Tuning a minibinder against a bacterial DUF5615 protein

A phenylalanine flanked by two acidic residues sits in a loop of our target, a bacterial DUF5615 domain-containing protein. Nearby runs a strand in which arginines alternate with isoleucines. Together, the loop and strand form the site for a 63-residue minibinder.

The target sequence is: MKVQNLRFLTDENISPKVTFFLRQQGIDVLDAKEEMWQGKADKYLMEQSYLDNRFILTHDSDFGKLAIYEGQKYHGIVYLRLRNVKFHNVIKVLEKLLPIEFDSLSRTLIVVEDARIRIRQPSEEDSG

The starting binder is: QRMYIRIRVSEIPPSEKNLEAWAKRRMGDKVSAVLTKDGKYLIIYLPEGTPITLAGIDFELFQ

Computed backbone of the complex, before any changes:
């Protein structure tokens, strides 16, 4: 399964130009701003993404904290921890991420940094 | 550009005695793996197009 085969929810801090780029790749993207979910709590967005089997795409570290430290259910998170958050750079980063293939991505936290990608699969139960 | 994975050895089940064999079982015989000199990390080199199969393990991916 390639990252580009995932379905996404983009939070309010993701540029509409990034959402448009993803849709041009044939990706099913739900945009929190288009849904009029500005001002909803991060827990609400995580809940909607979980119910609809979507990865959250975000610049906000709070989604990862909800997943890891508070144990909130989620389908997946792409956390963009970049120095340059302008849409052109975000698109360049996504162009490198989208073709990467994994055997499974459910319940996965993908932390995208400038020089590396960190992958974490926190468990609701301890698993080996 | 060659991809590689870096895994903290503490993330690997302690029952695994041969770390390269473990990496090959998970990602195929074409991967290669080497331990860092300090023994803290396993480096796995991925041939082009290799699916990453490390469910349940935290790791870093470099491109």
């Amino acid at each position: 399964m390639k990252v580009q085969n995932l379905r996404f929810l983009t939070d309010e801090n993701i540029s509409p130009k990034v959402t448009f780029f993803l849709r041009q790749q044939g990706i099913d993207v739900l945009d929190a701003k288009e849904e009029m979910w500005q001002g909803k709590a991060d827990k609400y967005l995580m809940e909607q993404s979980y119910l609809d089997n979507r990865f959250i795409l975000t610049h906000d570290s709070d989604f990862g904290k909800l997943a890891i430290y508070e144990g909130q259910k989620y389908h997946g998170i792409v956390y963009l921890r970049l120095r340059n958050v302008k849409f052109h750079n975000v698109i360049k980063v996504l162009e490198k991420l989208l073709p990467i293939e994994f055997d499974s991505l459910s319940r996965t936290l993908i932390v995208v940094e400038d020089a590396r990608i960190r992958i974490r699969q926190p468990s609701e139960e301890d698993s080996g | 550009q060659r991809m590689y994975i870096r895994i903290r050895v503490s993330e690997i089940p302690p029952s695994e005695k041969n770390l390269e064999a473990w990496a090959k079982r998970r990602m195929g015989d074409k991967v290669s793996a080497v331990l860092t000199k300090d023994g803290k990390y396993l480096i796995i080199y991925l041939p082009e197009g290799t699916p990453i199969t490390l469910a349940g393990i935290d790791f870093e991916l470099f491109q």

All structures and outcomes here are computed predictions, plausible but untested by experiment. Each step mutates the best design so far and is judged against it.

What happens with Phe59Tyr, at a binder strand position that touches the target's Phe102 and Ile119? The modelled interface improves, and the mutation is kept. Tyrosine retains the packing and backbone hydrogen bond with Ile119 but no longer rests against Phe102. These contacts do not explain the gain.

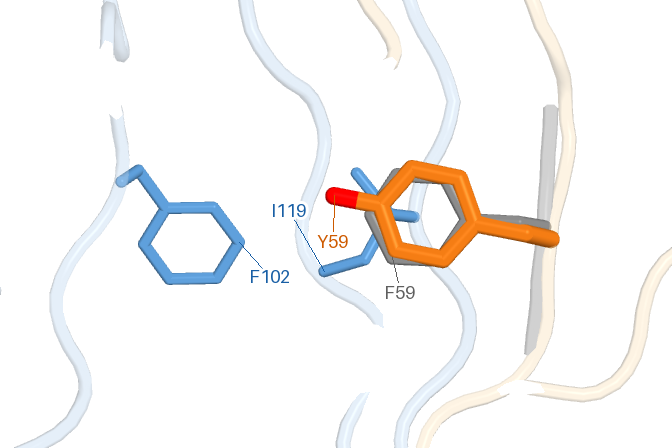
Phe59Tyr beside target Phe102 and Ile119, with the old side chain in gray, the new one in orange and target residues in blue. These views use one predicted model apiece and draw its polar contacts as dashes; the text follows the consensus of the predictions, so the two can differ.

What about Ile52Pro together with Glu60Arg? The binder's Ile52 lies in a loop against target Phe102 and makes backbone hydrogen bonds with Glu101 and Asp103, while its strand residue Glu60 forms a salt bridge with target Arg116. The pair is predicted to be very harmful and is dropped. No reliable binding pose emerges. Proline lacks the amide hydrogen that a backbone donates, and arginine would face another positive charge, so either could be responsible.

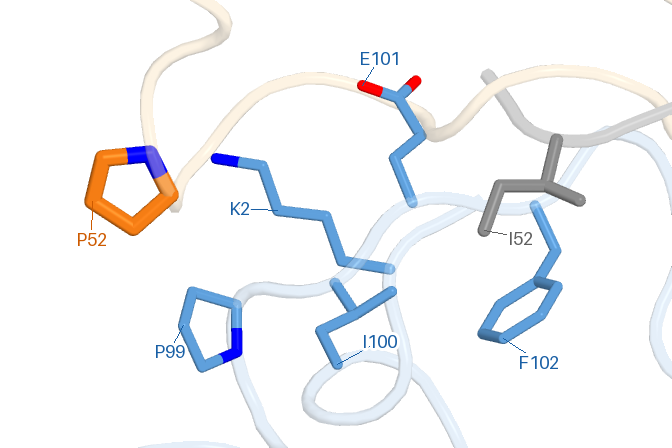
Ile52Pro overlaid on the earlier design's pose, near target Ile100, Glu101 and Phe102.

How does Thr53Ala fare, trimming a binder loop residue that leans on target Asp103? It is expected to help and carries forward. Alanine still touches Asp103, although the binder's Asp58 loses its salt bridge with target Arg120. Perhaps a small, unbranched side chain lets the two loops fit together more easily.

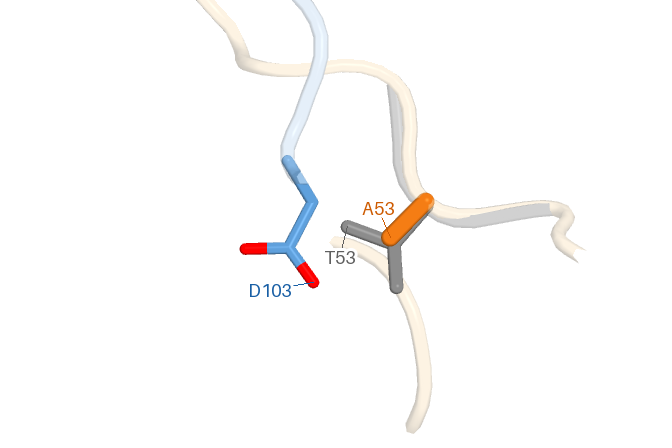
Thr53Ala next to target Asp103.

Does Ile57Met matter, in a binder loop position that only grazes target Ile119 and Gln121? The prediction is essentially unchanged, so isoleucine stays. Methionine is just as peripheral, which may be why. Elsewhere, the binder's Gln63 stops packing against target Lys96.

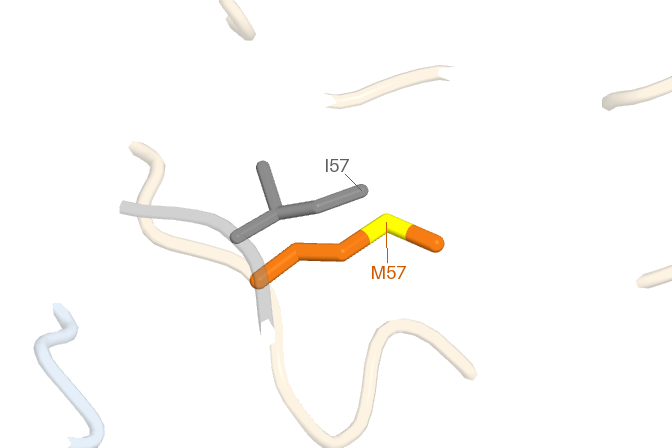
Ile57Met, with no target residue close enough to be drawn.

What does Leu61Asp do, where the binder's strand nestles against target Ile100 and Ile117 and pairs with the backbone of Ile117? The modelled interface deteriorates sharply, and leucine is retained. The variant cannot be placed on the target with confidence. The likely reason is that a charged carboxylate must give up water to sit between two isoleucines, which offer nothing in return.

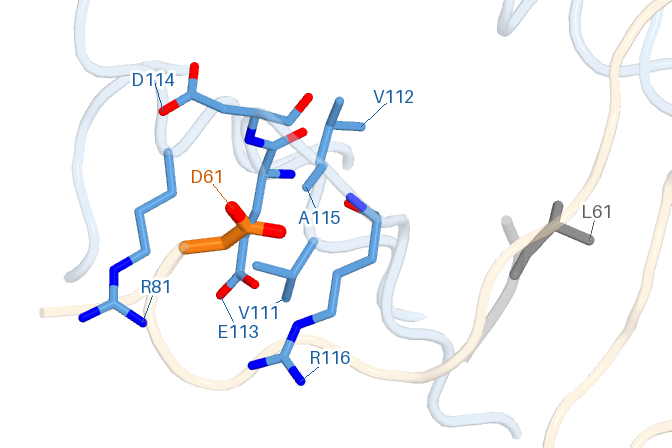
Leu61Asp overlaid on the earlier design's pose, with target Arg81 and Val111 through Arg116.

What if Pro51Lys is combined with Ile57Met? In the binder's loop, Pro51 touches target Glu101, and Ile57 skims target Ile119 and Gln121. The combination is predicted to be helpful, and both mutations are kept. Lys51 lies along Glu101, Phe102 and Asp103, Met57 remains marginal, and the binder's Gly56 gains a backbone hydrogen bond to target Gln121. Since Ile57Met alone made little difference, lysine probably supplies the benefit, its long, positive side chain suiting this acidic loop.

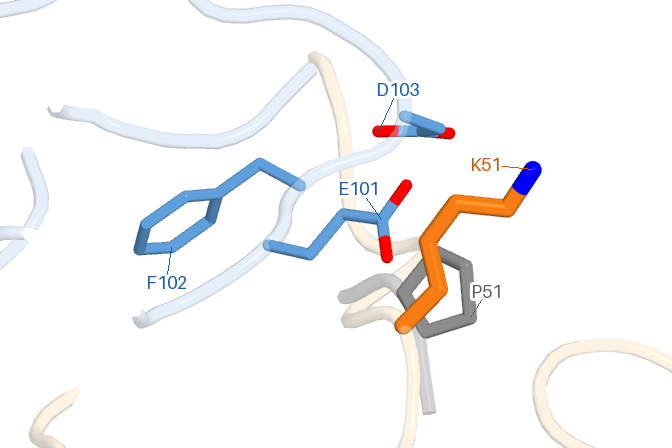
Pro51Lys alongside target Glu101, Phe102 and Asp103.

How about Met3Tyr, in a loop near the binder's start that contacts target Ile100? It is predicted to be harmless, with no real gain, and is not adopted. Tyrosine keeps the Ile100 contact and hydrogen-bonds to the backbone of target Lys96, while the binder's Gln63 loses its own bond to that backbone. One bond seems simply to replace another.

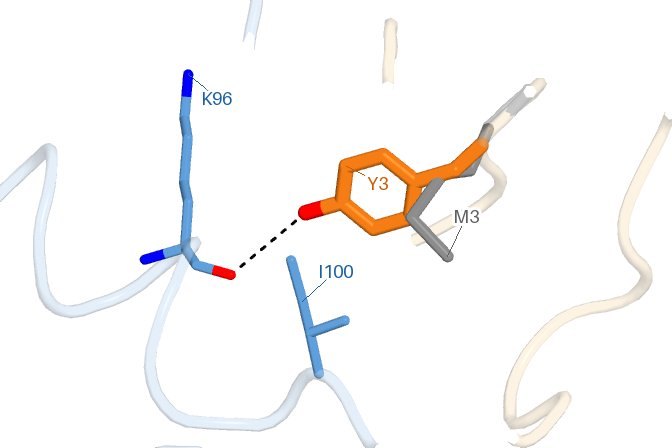
Met3Tyr with target Lys96 and Ile100.

What comes of Glu60Trp, which replaces the binder's salt bridge partner for target Arg116 with a large aromatic ring? The modelled interface holds about level, and glutamate stays. Tryptophan packs against target Arg116 and Arg118. Arg118 also gains a salt bridge with the binder's Asp58 but ends up near the like charge of the binder's Arg8. These gains and losses may cancel, suggesting that the original salt bridge is replaceable.

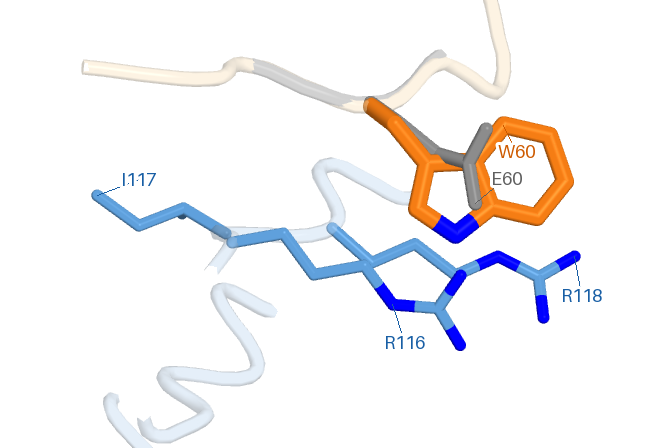
Glu60Trp beside target Arg116, Ile117 and Arg118.

How do Lys51Arg and Leu54Tyr work together in the binder's loop? Lys51 spans target Glu101 through Asp103, whereas Leu54 only brushes Asp103. The pair is expected to hurt badly, and neither is kept. There is no dependable pose to inspect. Arginine preserves the positive charge, which makes the new ring at position 54 a plausible suspect, but this step cannot separate the two.

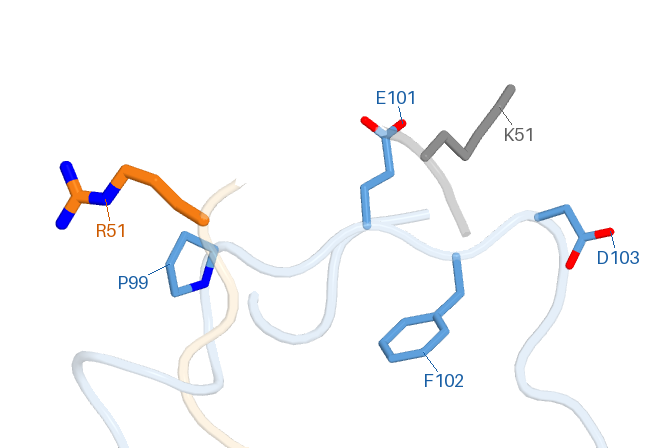
Lys51Arg overlaid on the earlier design's pose, near target Pro99, Glu101, Phe102 and Asp103.

What follows from Gly56Asp, where the backbone of the binder's loop hydrogen-bonds to target Gln121? The modelled interface deteriorates, so glycine remains. Aspartate loses the bond and makes only glancing contact with Gln121. Glycine can adopt backbone angles that other residues find costly, and the loop may need that freedom to present the bond.

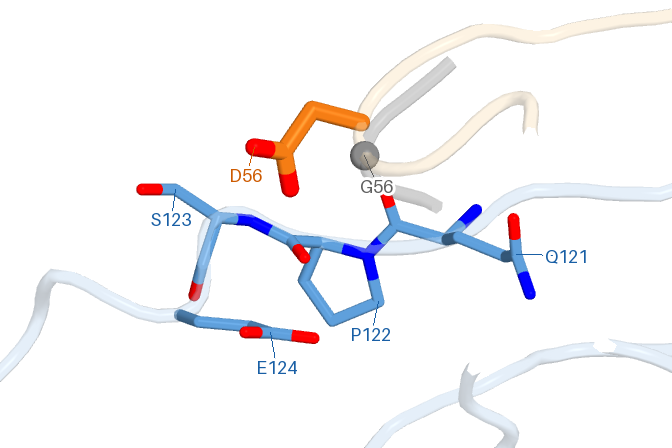
Gly56Asp with target Gln121 through Glu124.

What is the effect of Ala55Arg plus Leu61Ile? The binder's loop residue Ala55 lightly touches target Asp103, Ser104 and Gln121, and its Leu61 sits against target Ile100 and Ile117. Together they are predicted to be severely harmful and are discarded. The binder has no convincing placement. Arginine might crowd the loop, or isoleucine's branching near the backbone might spoil the fit at position 61, but the blame cannot be assigned.

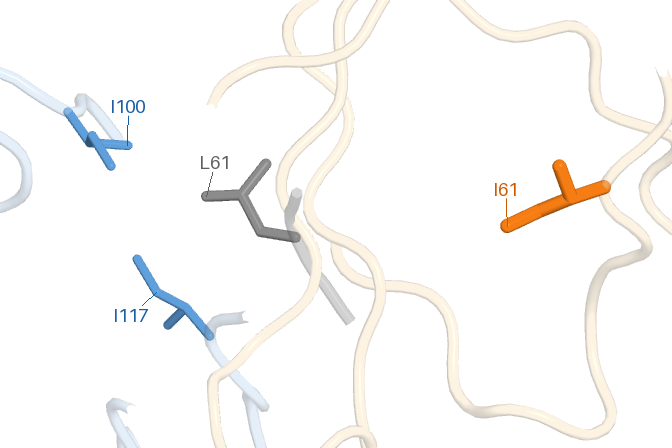
Leu61Ile overlaid on the earlier design's pose, with target Ile100 and Ile117.

Does Ala53Gly change things by removing the binder methyl group that meets target Asp103? It is expected neither to help nor to hurt, and alanine stays. Glycine hardly reaches Asp103, so that contact appears to be worth little. With alanine ahead of threonine and level with glycine, smallness may be what counts here.

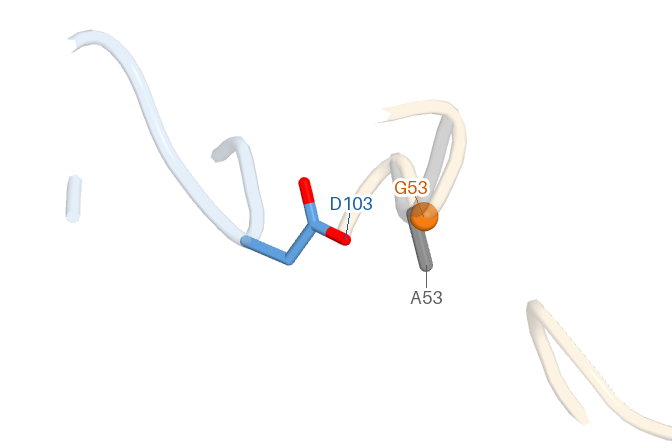
Ala53Gly next to target Asp103.

How does the binder take Gln63Tyr, at the tail residue that hydrogen-bonds to the backbone of target Lys96? The mutation is expected to hurt and is left out. Tyrosine lies against target Lys96 and Ile117, but the hydrogen bond is gone. The added packing apparently fails to pay for the lost polar contact.

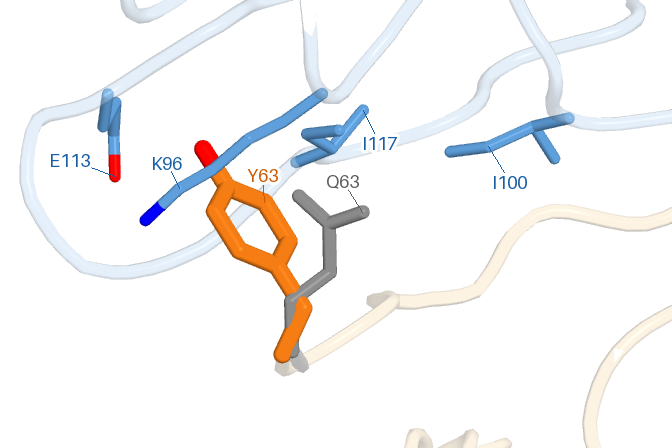
Gln63Tyr among target Lys96, Ile100, Glu113 and Ile117.

What about Leu54His on its own, at a binder loop position with only faint contact to target Asp103? It is predicted to be highly harmful, and leucine stays. No trustworthy pose remains, which so slight a contact cannot explain. Leucine may instead support the shape of the binder's own loop, an inference that also fits the earlier pair containing Leu54Tyr.

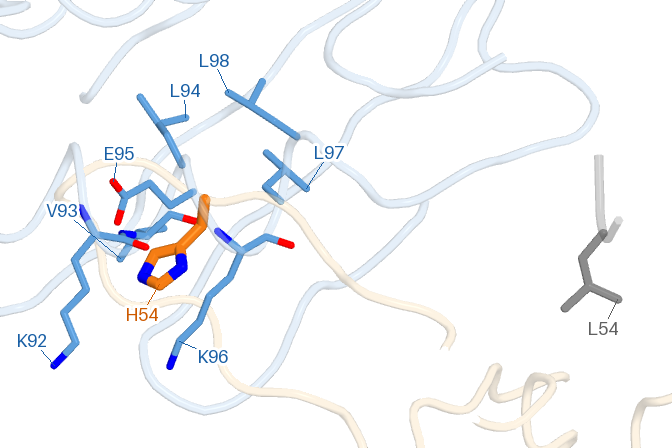
Leu54His overlaid on the earlier design's pose, with target Lys92 through Leu98.

Where do Lys51Asn and Tyr59Ile lead? The binder's Lys51 covers target Glu101 through Asp103, and its Tyr59 packs and pairs backbones with target Ile119. The modelled interface deteriorates greatly, and both are dropped. Asn51 touches Glu101 and Asp103 and bonds to the latter's backbone but misses Phe102, while Ile59 keeps both Ile119 contacts. The binder's loop also rearranges: Ala53 leaves Asp103, and Leu54 gains a backbone bond to it and packing against Phe102 and Ile119. Losing the positive charge, the aromatic ring or both may outweigh these new contacts.

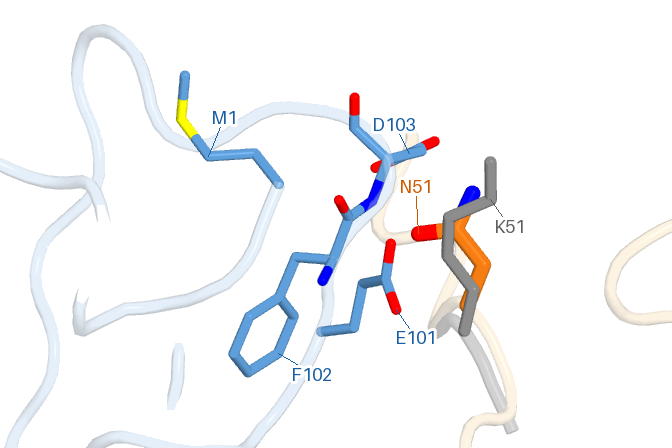
Lys51Asn with target Met1, Glu101, Phe102 and Asp103.

What does one extra carbon do in Asp58Glu? The binder's loop residue Asp58 rests on target Arg120, forms a salt bridge with it and hydrogen-bonds to the backbone of Gln121. The swap is predicted to be harmless but no better, so aspartate stays. Glutamate keeps only the packing against Arg120, which suggests that the two polar links contribute little.

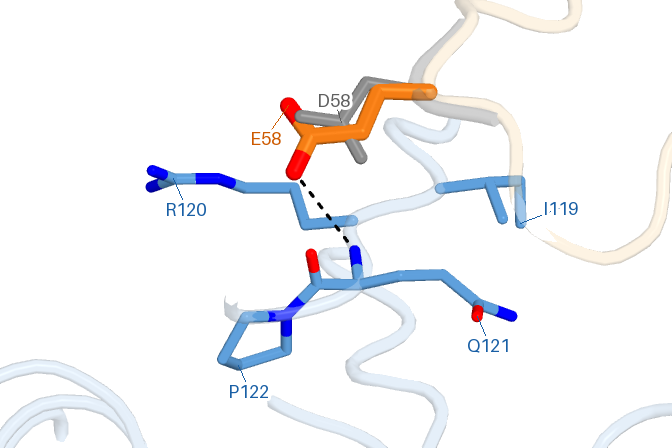
Asp58Glu beside target Ile119, Arg120, Gln121 and Pro122.

The best design overall carries Pro51Lys, Thr53Ala, Ile57Met and Phe59Tyr. It is predicted to be far better than the start, with a confidently modelled interface.

Its sequence is: QRMYIRIRVSEIPPSEKNLEAWAKRRMGDKVSAVLTKDGKYLIIYLPEGTKIALAGMDYELFQ

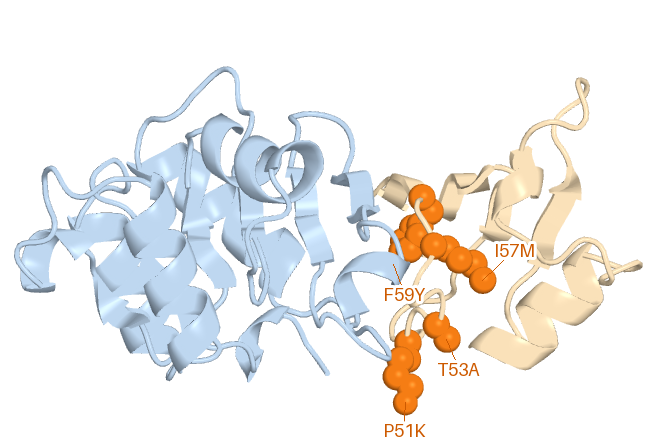
The whole final complex, with the target in pale blue, the binder in pale orange and side chains that differ from the start as orange spheres.

The predictions favor a binder that grips this target's backbone in two places: binder positions 59 and 61 pair with target Ile119 and Ile117, and binder Ile52 bonds to Glu101 and Asp103 while resting on Phe102. Along the binder's strand, they favor tyrosine at 59 and hydrophobic leucine at 61, followed by a hydrogen-bonding glutamine at 63. In its loop, they favor lysine at 51 facing the target's acids, a small residue at 53, leucine at 54 and glycine at 56. Binder positions 3, 57, 58 and 60 each tolerate at least one alternative.

The predictions argue against aspartate at binder positions 56 or 61, histidine at 54 and tyrosine at 63. Proline at 52, arginine at 51, 55 or 60, asparagine at 51, tyrosine at 54 and isoleucine at 59 or 61 also call for caution, though each appears only as half of an unfavorable pair.